# Antibody mutations against a thioredoxin-like protein

The target is the thioredoxin-like fold domain-containing protein of Caldilinea aerophila: MKQAAPLQLKVYVTPHCFNCDYAMEIAETVRRRYPHVAVQVIDLSDPQEPRPEIVFATPTYLLNGCVWSLGNPSQQQIEKTFGRVAEHSS

The starting antibody Fv, with heavy (HC) and light (LC) chains each numbered sequentially: VH: EVQLQQSGAELVKPGSSVKISCKTSGDTFTNYIINWVKQSHGKSLEWIGNILFDVGLTRYNQKFKGKATLTVDKSSSTAYIQLNSLTSEDSAVYYCARTDELIFIGSKNGLEYWGQGTTLTVSS VL: DIVMTQSPASLSASVGDTVTITCRASEFISNSLTWYQQKQGGSPQLLVYAVSNLADAVPSRFSGSGSGTQFSLKINRLQPEDFGTYYCQHYYKKTMAFGGGTKLEIK

This is the structural model for those sequences.
Amino acid sequence: MKQAAPLQLKVYVTPHCFNCDYAMEIAETVRRRYPHVAVQVIDLSDPQEPRPEIVFATPTYLLNGCVWSLGNPSQQQIEKTFGRVAEHSS
Amino acid sequence: EVQLQQSGAELVKPGSSVKISCKTSGDTFTNYIINWVKQSHGKSLEWIGNILFDVGLTRYNQKFKGKATLTVDKSSSTAYIQLNSLTSEDSAVYYCARTDELIFIGSKNGLEYWGQGTTLTVSS
Amino acid sequence: DIVMTQSPASLSASVGDTVTITCRASEFISNSLTWYQQKQGGSPQLLVYAVSNLADAVPSRFSGSGSGTQFSLKINRLQPEDFGTYYCQHYYKKTMAFGGGTKLEIK
């Protein structure tokens, strides 16, 4: 049985970060345009949110737990990663 | 080593429009934020707005909505501010400024890199 | 909108003096207060970020402090190269504001 794994995008932000304000907008755009991607914005100023060791700067985008983008991604990177995949009979 | 090079001084008539450029060089980042700042006649610095370079998302200070339009040309690594319906109150030095694309946690909202400024004179 | 009020608007001091410039926010802000120095004929330069952290190559005679609505920039043992104008700046959730500036004239 071959189906694409669920995509989980976690976007780590802080409140005093120019790039993070745009990261939140990008996260909403991905959520809206690519409904197959589960998007979560994580604010590191929340003391109840544990910071993964690989997140040392913001904004940082983790896709299924792996670093996908350090800083805001390009439009091309977004389309390349989340763009519609043609369905095939297999 | 990041450098911002702005276009030269402008002398224009009231009611016209002008477009000021800001070219980034000296790093490999492709998706950074360019801020625009106005400084007139010994007055404080005023934030006009900013633009996220690759995707073109913009934010504006409410005072400058309708006055300023921010754009980018990705192929030339150049950001632009267009100022419309110019009056003498638009005479100022205009700066572009940016931060790094990635901000270490607990640090900067500071504008680390500044262009040399572009003097705009609106004269009758 | 948050208004940043600097004082004094101008200040004359001698080489070797210690001066303090203040910046007051109209609302409680977190520790996101930035200071810039602008020398005559130049662009603004980042001096202090996050209230108290010196930018690269900034001499230790500069120090920032404060919290809440009251912030200060202190310059010890003024040097001739410290002449210029100083601006505080706040950024929080899409909003940026600069103070009115403090012109420091060296006697």
């Amino acid at each position: 049985m071959k189906q694409a794994a669920p995509l989980q995008l976690k976007v780590y932000v802080t409140p005093h970060c120019f790039n993070c304000d745009y990261a939140m907008e990008i996260a909403e755009t991905v959520r809206r345009r690519y409904p197959h991607v589960a998007v979560q914005v994580i604010d590191l100023s929340d003391p109840q949110e544990p910071r993964p060791e690989i997140v040392f700067a913001t904004p940082t985008y983790l896709l299924n737990g792996c670093v996908w983008s350090l800083g805001n991604p390009s439009q091309q990177q977004i389309e390349k990663t989340f763009g519609r995949v043609a369905e095939h009979s297999s | 080593e990041v450098q911002l090079q702005q276009s030269g001084a402008e002398l224009v008539k009231p009611g016209s429009s002008v477009k000021i450029s800001c070219k980034t060089s000296g790093d490999t980042f492709t998706n950074y934020i360019i801020n625009w700042v106005k400084q007139s006649h010994g007055k404080s610095l005023e934030w006009i707005g900013n633009i996220l370079f690759d995707v073109g998302l913009t934010r504006y200070n409410q005072k400058f909505k309708g006055k300023a339009t921010l754009t980018v040309d990705k192929s030339s690594s150049t950001a632009y501010i267009q100022l419309n319906s110019l009056t003498s109150e638009d005479s100022a030095v205009y700066y572009c400024a940016r931060t790094d694309e990635l901000i270490f946690i607990g640090s900067k909202n500071g504008l680390e890199y500044w262009g040399q400024g572009t003097t705009l004179t609106v004269s009758s | 909108d948050i208004v940043m009020t600097q004082s004094p608007a101008s200040l004359s001091a001698s080489v070797g003096d210690t001066v303090t410039i203040t910046c007051r926010a109209s609302e409680f802000i977190s520790n996101s207060l930035t200071w810039y120095q602008q020398k005559q004929g130049g662009s603004p330069q980042l001096l202090v970020y996050a209230v108290s952290n010196l930018a690269d190559a900034v001499p230790s005679r500069f120090s920032g402090s404060g919290s809440g609505t009251q912030f200060s920039l202190k310059i010890n043992r003024l040097q001739p190269e410290d002449f210029g104008t100083y601006y505080c700046q706040h950024y929080y959730k899409k909003t940026m504001a600069f103070g009115g500036g403090t012109k420091l004239e060296i006697k």

All structures and binding changes here are computed, not measured.

## HC T99→L

HC T99→L lowers predicted affinity and is dropped. Both side chains pack against target F18, so the larger leucine finds no new partner, while HC N31 loses its hydrogen bond to the target P73 backbone.

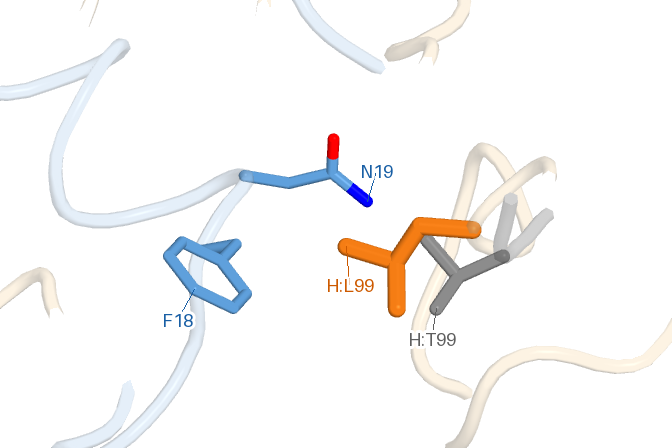
HC T99→L beside target F18 and N19, with the old side chain gray, the new orange and the target blue. In every panel, a dashed line is a polar contact in that particular model; only those that persist from model to model count as bonds in the text.

## HC I33→T + LC S32→D + LC Y92→T

This variant is predicted to bind far worse and is discarded. HC I33 had packed against target F18, N19 and Y22, and both LC residues against target H16. No reliable pose emerges, so the cause remains uncertain.

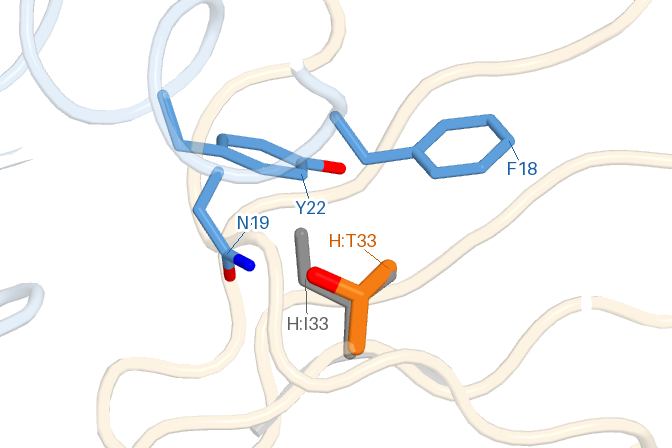
HC I33→T, overlaid on the earlier pose, with target F18, N19 and Y22.

## HC I103→Q

HC I103→Q produces no net change in modelled binding and is not kept. Glutamine touches target C17 and retains the backbone-to-backbone hydrogen bond with target T58, which needs no particular side chain.

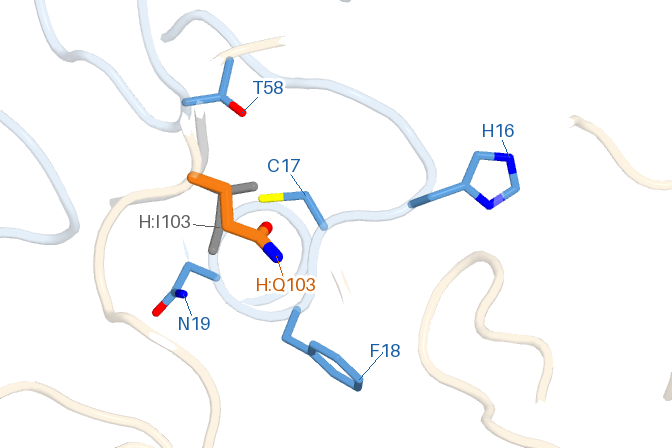
HC I103→Q near target C17 and T58.

## HC I105→F

With HC I105→F, predicted binding improves, and the variant becomes the working design. Isoleucine had packed against target R51 and V55 through T58, with a backbone hydrogen bond to F56. Phenylalanine keeps only the F56 packing, and HC F104 gains target A57. This sparser pattern does not explain the improvement.

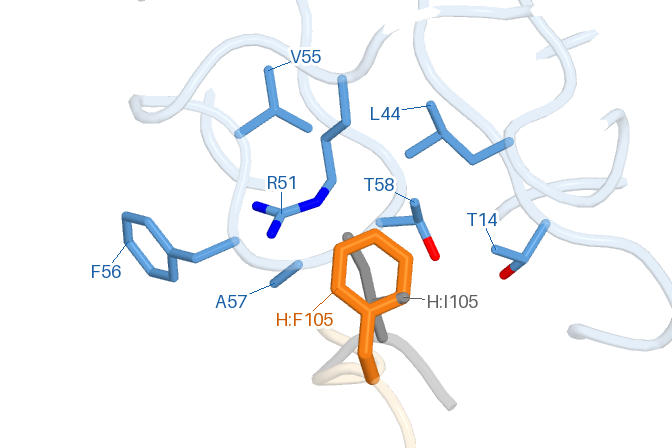
HC I105→F near target R51, V55, F56, A57 and T58.

## HC L57→F + HC L102→R + HC I103→Y

These mutations raise predicted affinity and join the working design. In CDR-H2, HC F57 keeps leucine's contacts with target Y22 and E25 and also reaches I26, plausibly because a ring covers more of that helix.

In CDR-H3, HC 102 releases target A57 and L70, HC 103 releases C17 and T58, and HC D100 and E101 lose backbone hydrogen bonds to target N19. Those contacts appear dispensable, though no single mutation can be credited.

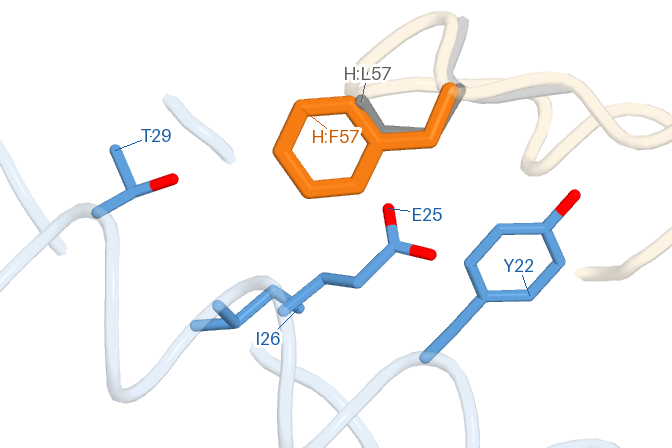
HC L57→F beside target Y22, E25, I26 and T29.

## LC Y91→F

This variant is predicted to bind far worse than the working design and is dropped. Removing the hydroxyl eliminates a hydrogen bond to target D21. The ring still meets target C17 and F18 but no longer H16 or D21, suggesting that the bond also holds it in place.

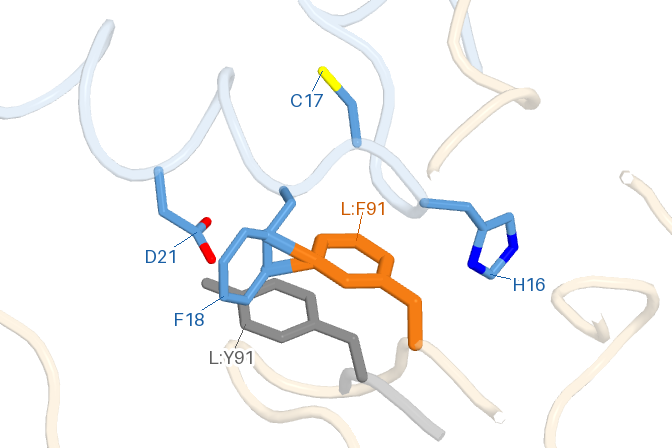
LC Y91→F among target H16, C17, F18 and D21.

## HC T58→Y + HC F104→G + HC G106→D

Together these produce no net change in predicted binding, and the working design stands. HC 58 only grazes target Y22 either way, HC 104 gives up packing on target A57, and HC 106 loses a faint contact with target F56. HC F105 gains target V55 and T58, perhaps compensating.

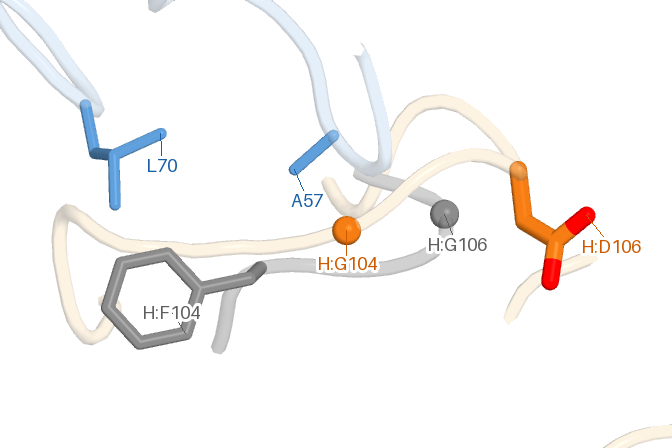
HC F104→G and HC G106→D near target A57 and L70.

## HC I33→F + HC G106→V + LC S32→T

Predicted binding deteriorates sharply, and the set is discarded without yielding a dependable pose. HC G106 and LC S32 had only brushed the target, whereas HC I33 sat against target F18, N19 and Y22. Both variants replacing this isoleucine fare badly, suggesting a close fit, although both also alter LC S32.

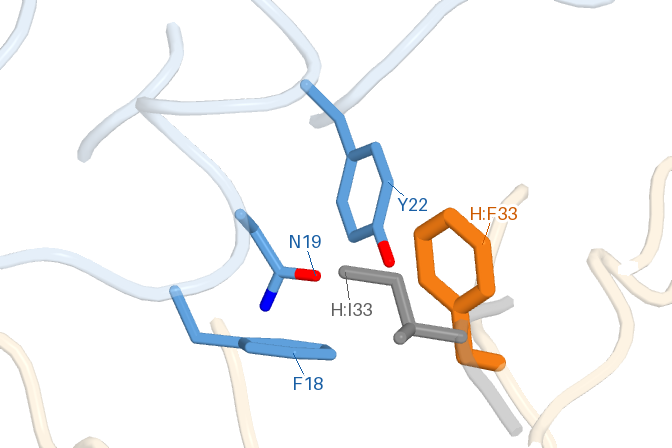
HC I33→F with target F18, N19 and Y22.

## HC T30→V + HC F105→E + HC L111→Y

This combination lowers predicted affinity and is not kept. HC 30 remains marginal at target S74, and HC 111 still packs on target F18. The charged HC E105 loses target F56, while HC I33 loses target F18 and HC F57 loses target I26. Reduced hydrophobic packing may outweigh the gains elsewhere.

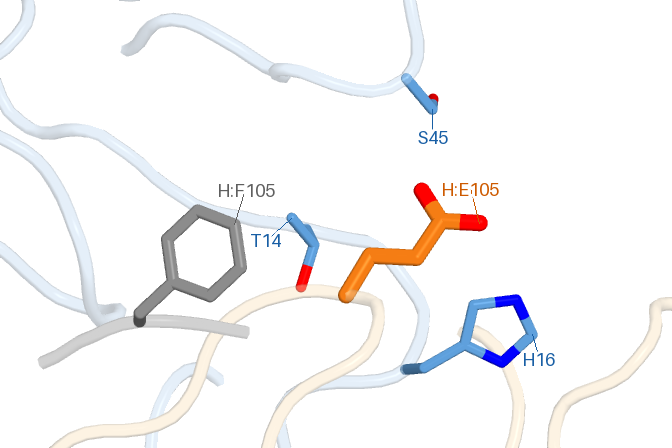
HC F105→E near target T14, H16 and S45, with the old binder overlaid on the new pose.

## HC N31→D + HC V55→F + HC F105→I

This variant is predicted to bind better and becomes the working design. Valine at HC 55 had only skimmed target P73 and Q75; phenylalanine packs against I26, S74, Q75 and I78. Covering those isoleucines is a plausible, though unisolated, source of the gain, and HC L52 takes over the I26 contact from HC F57.

HC D31 loses a hydrogen bond to the target P73 backbone but packs on N72 and P73. The restored HC I105 leaves target F56 and just grazes T58.

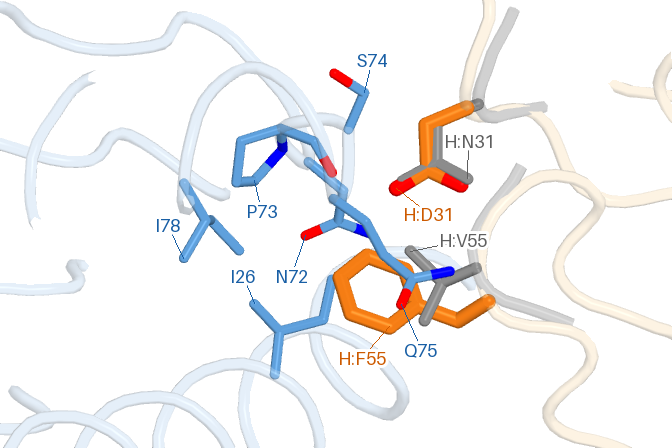
HC N31→D and HC V55→F near target I26, N72, P73, S74, Q75 and I78.

## HC N109→W

HC N109→W produces a loss in predicted binding and is dropped. Asparagine had hydrogen-bonded to the backbone of target H16 and F18 and packed on C17 and F18. Tryptophan merely rests against H16, so bulk seems a poor substitute for those polar contacts.

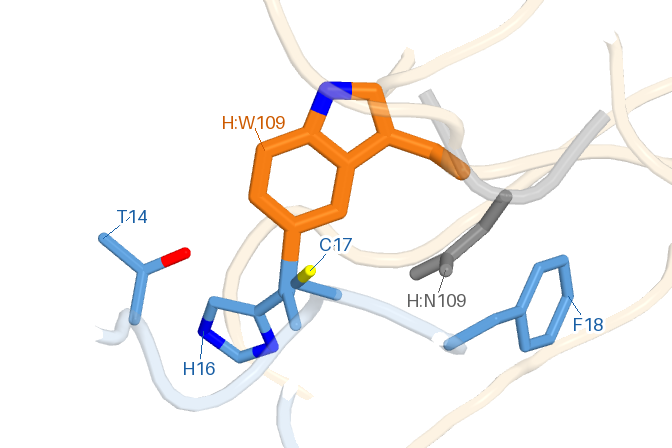
HC N109→W near target H16, C17 and F18.

## HC L52→I + HC R59→S + HC G106→F

Modelled binding deteriorates, and the working design stands. HC 52 keeps target Y22 but trades I26 for N72. HC S59 hydrogen-bonds to target Y22 but cannot replace arginine's salt bridge with E25 or its packing on D21 and Y22. HC 106 loses its backbone hydrogen bond to target T58. Any of these could contribute.

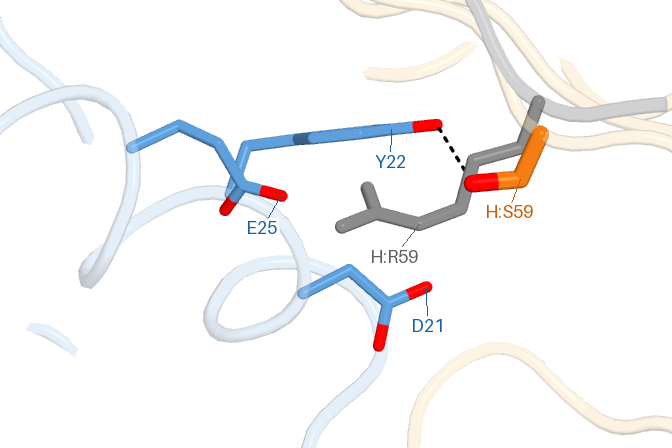
HC R59→S beside target D21, Y22 and E25.

## HC F57→I

HC F57→I lowers predicted affinity and is not kept. Isoleucine retains target Y22 but loses E25, which both leucine and phenylalanine reach. Its early branching probably suits this helix face less well.

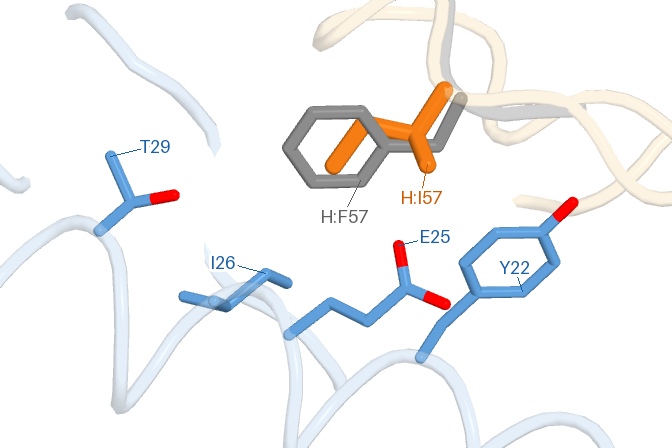
HC F57→I beside target Y22, E25, I26 and T29.

## HC G106→L

This variant's predicted binding is roughly equivalent, so the working design stands. Leucine exchanges glycine's backbone hydrogen bond to target T58 for packing on A57 and T58, apparently an even trade.

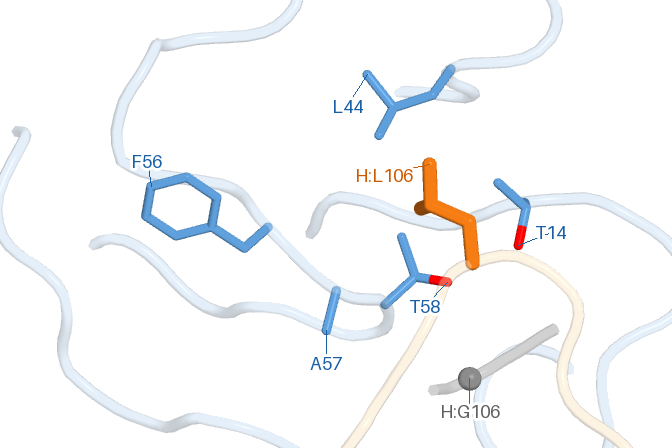
HC G106→L near target A57 and T58, with the old binder overlaid on the new pose.

## HC T99→M + HC N109→S + HC G110→L

These mutations produce a loss in predicted binding and are dropped. HC M99 packs on target F18 as threonine did, and HC L110 only brushes it. HC S109 keeps the hydrogen bond to the target H16 backbone but loses the one to F18 and the packing on C17. The result echoes the earlier steps at HC 99 and 109.

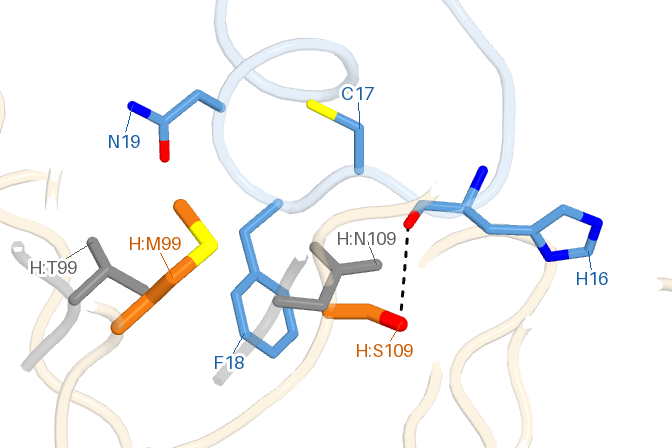
HC N109→S and HC T99→M near target H16, C17, F18 and N19.

## What this target wants from a binder

The best design carries HC N31→D + V55→F + L57→F + L102→R + I103→Y, with HC 105 back to isoleucine, and is predicted to bind far better than the start: VH: EVQLQQSGAELVKPGSSVKISCKTSGDTFTDYIINWVKQSHGKSLEWIGNILFDFGFTRYNQKFKGKATLTVDKSSSTAYIQLNSLTSEDSAVYYCARTDERYFIGSKNGLEYWGQGTTLTVSS VL: DIVMTQSPASLSASVGDTVTITCRASEFISNSLTWYQQKQGGSPQLLVYAVSNLADAVPSRFSGSGSGTQFSLKINRLQPEDFGTYYCQHYYKKTMAFGGGTKLEIK

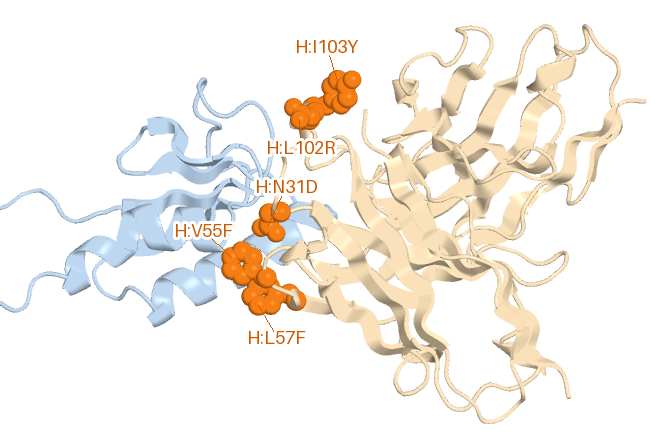
The final complex, with the target pale blue, the binder pale orange and changed side chains as orange spheres.

The predictions favor a hydrophobic cradle for target F18, including HC I33, HC L111 and LC M96, with threonine rather than a larger residue at HC 99. Beside it, they favor precise polar partners: the LC Y91 hydroxyl for target D21 and the HC N109 amide for the target backbone at H16 and F18.

Across target Y22, E25, I26 and I78, they favor phenylalanines at HC 55 and 57, with HC L52 alongside and HC R59 pairing with E25. Support for HC 33, 52, 55 and 59 comes only from combined mutations.

HC 103 and 106 tolerate some substitutions, and their contacts near target T58 appear negotiable. The predictions most clearly argue against removing the LC Y91 hydroxyl, replacing HC N109 with bulk, or placing isoleucine at HC 57.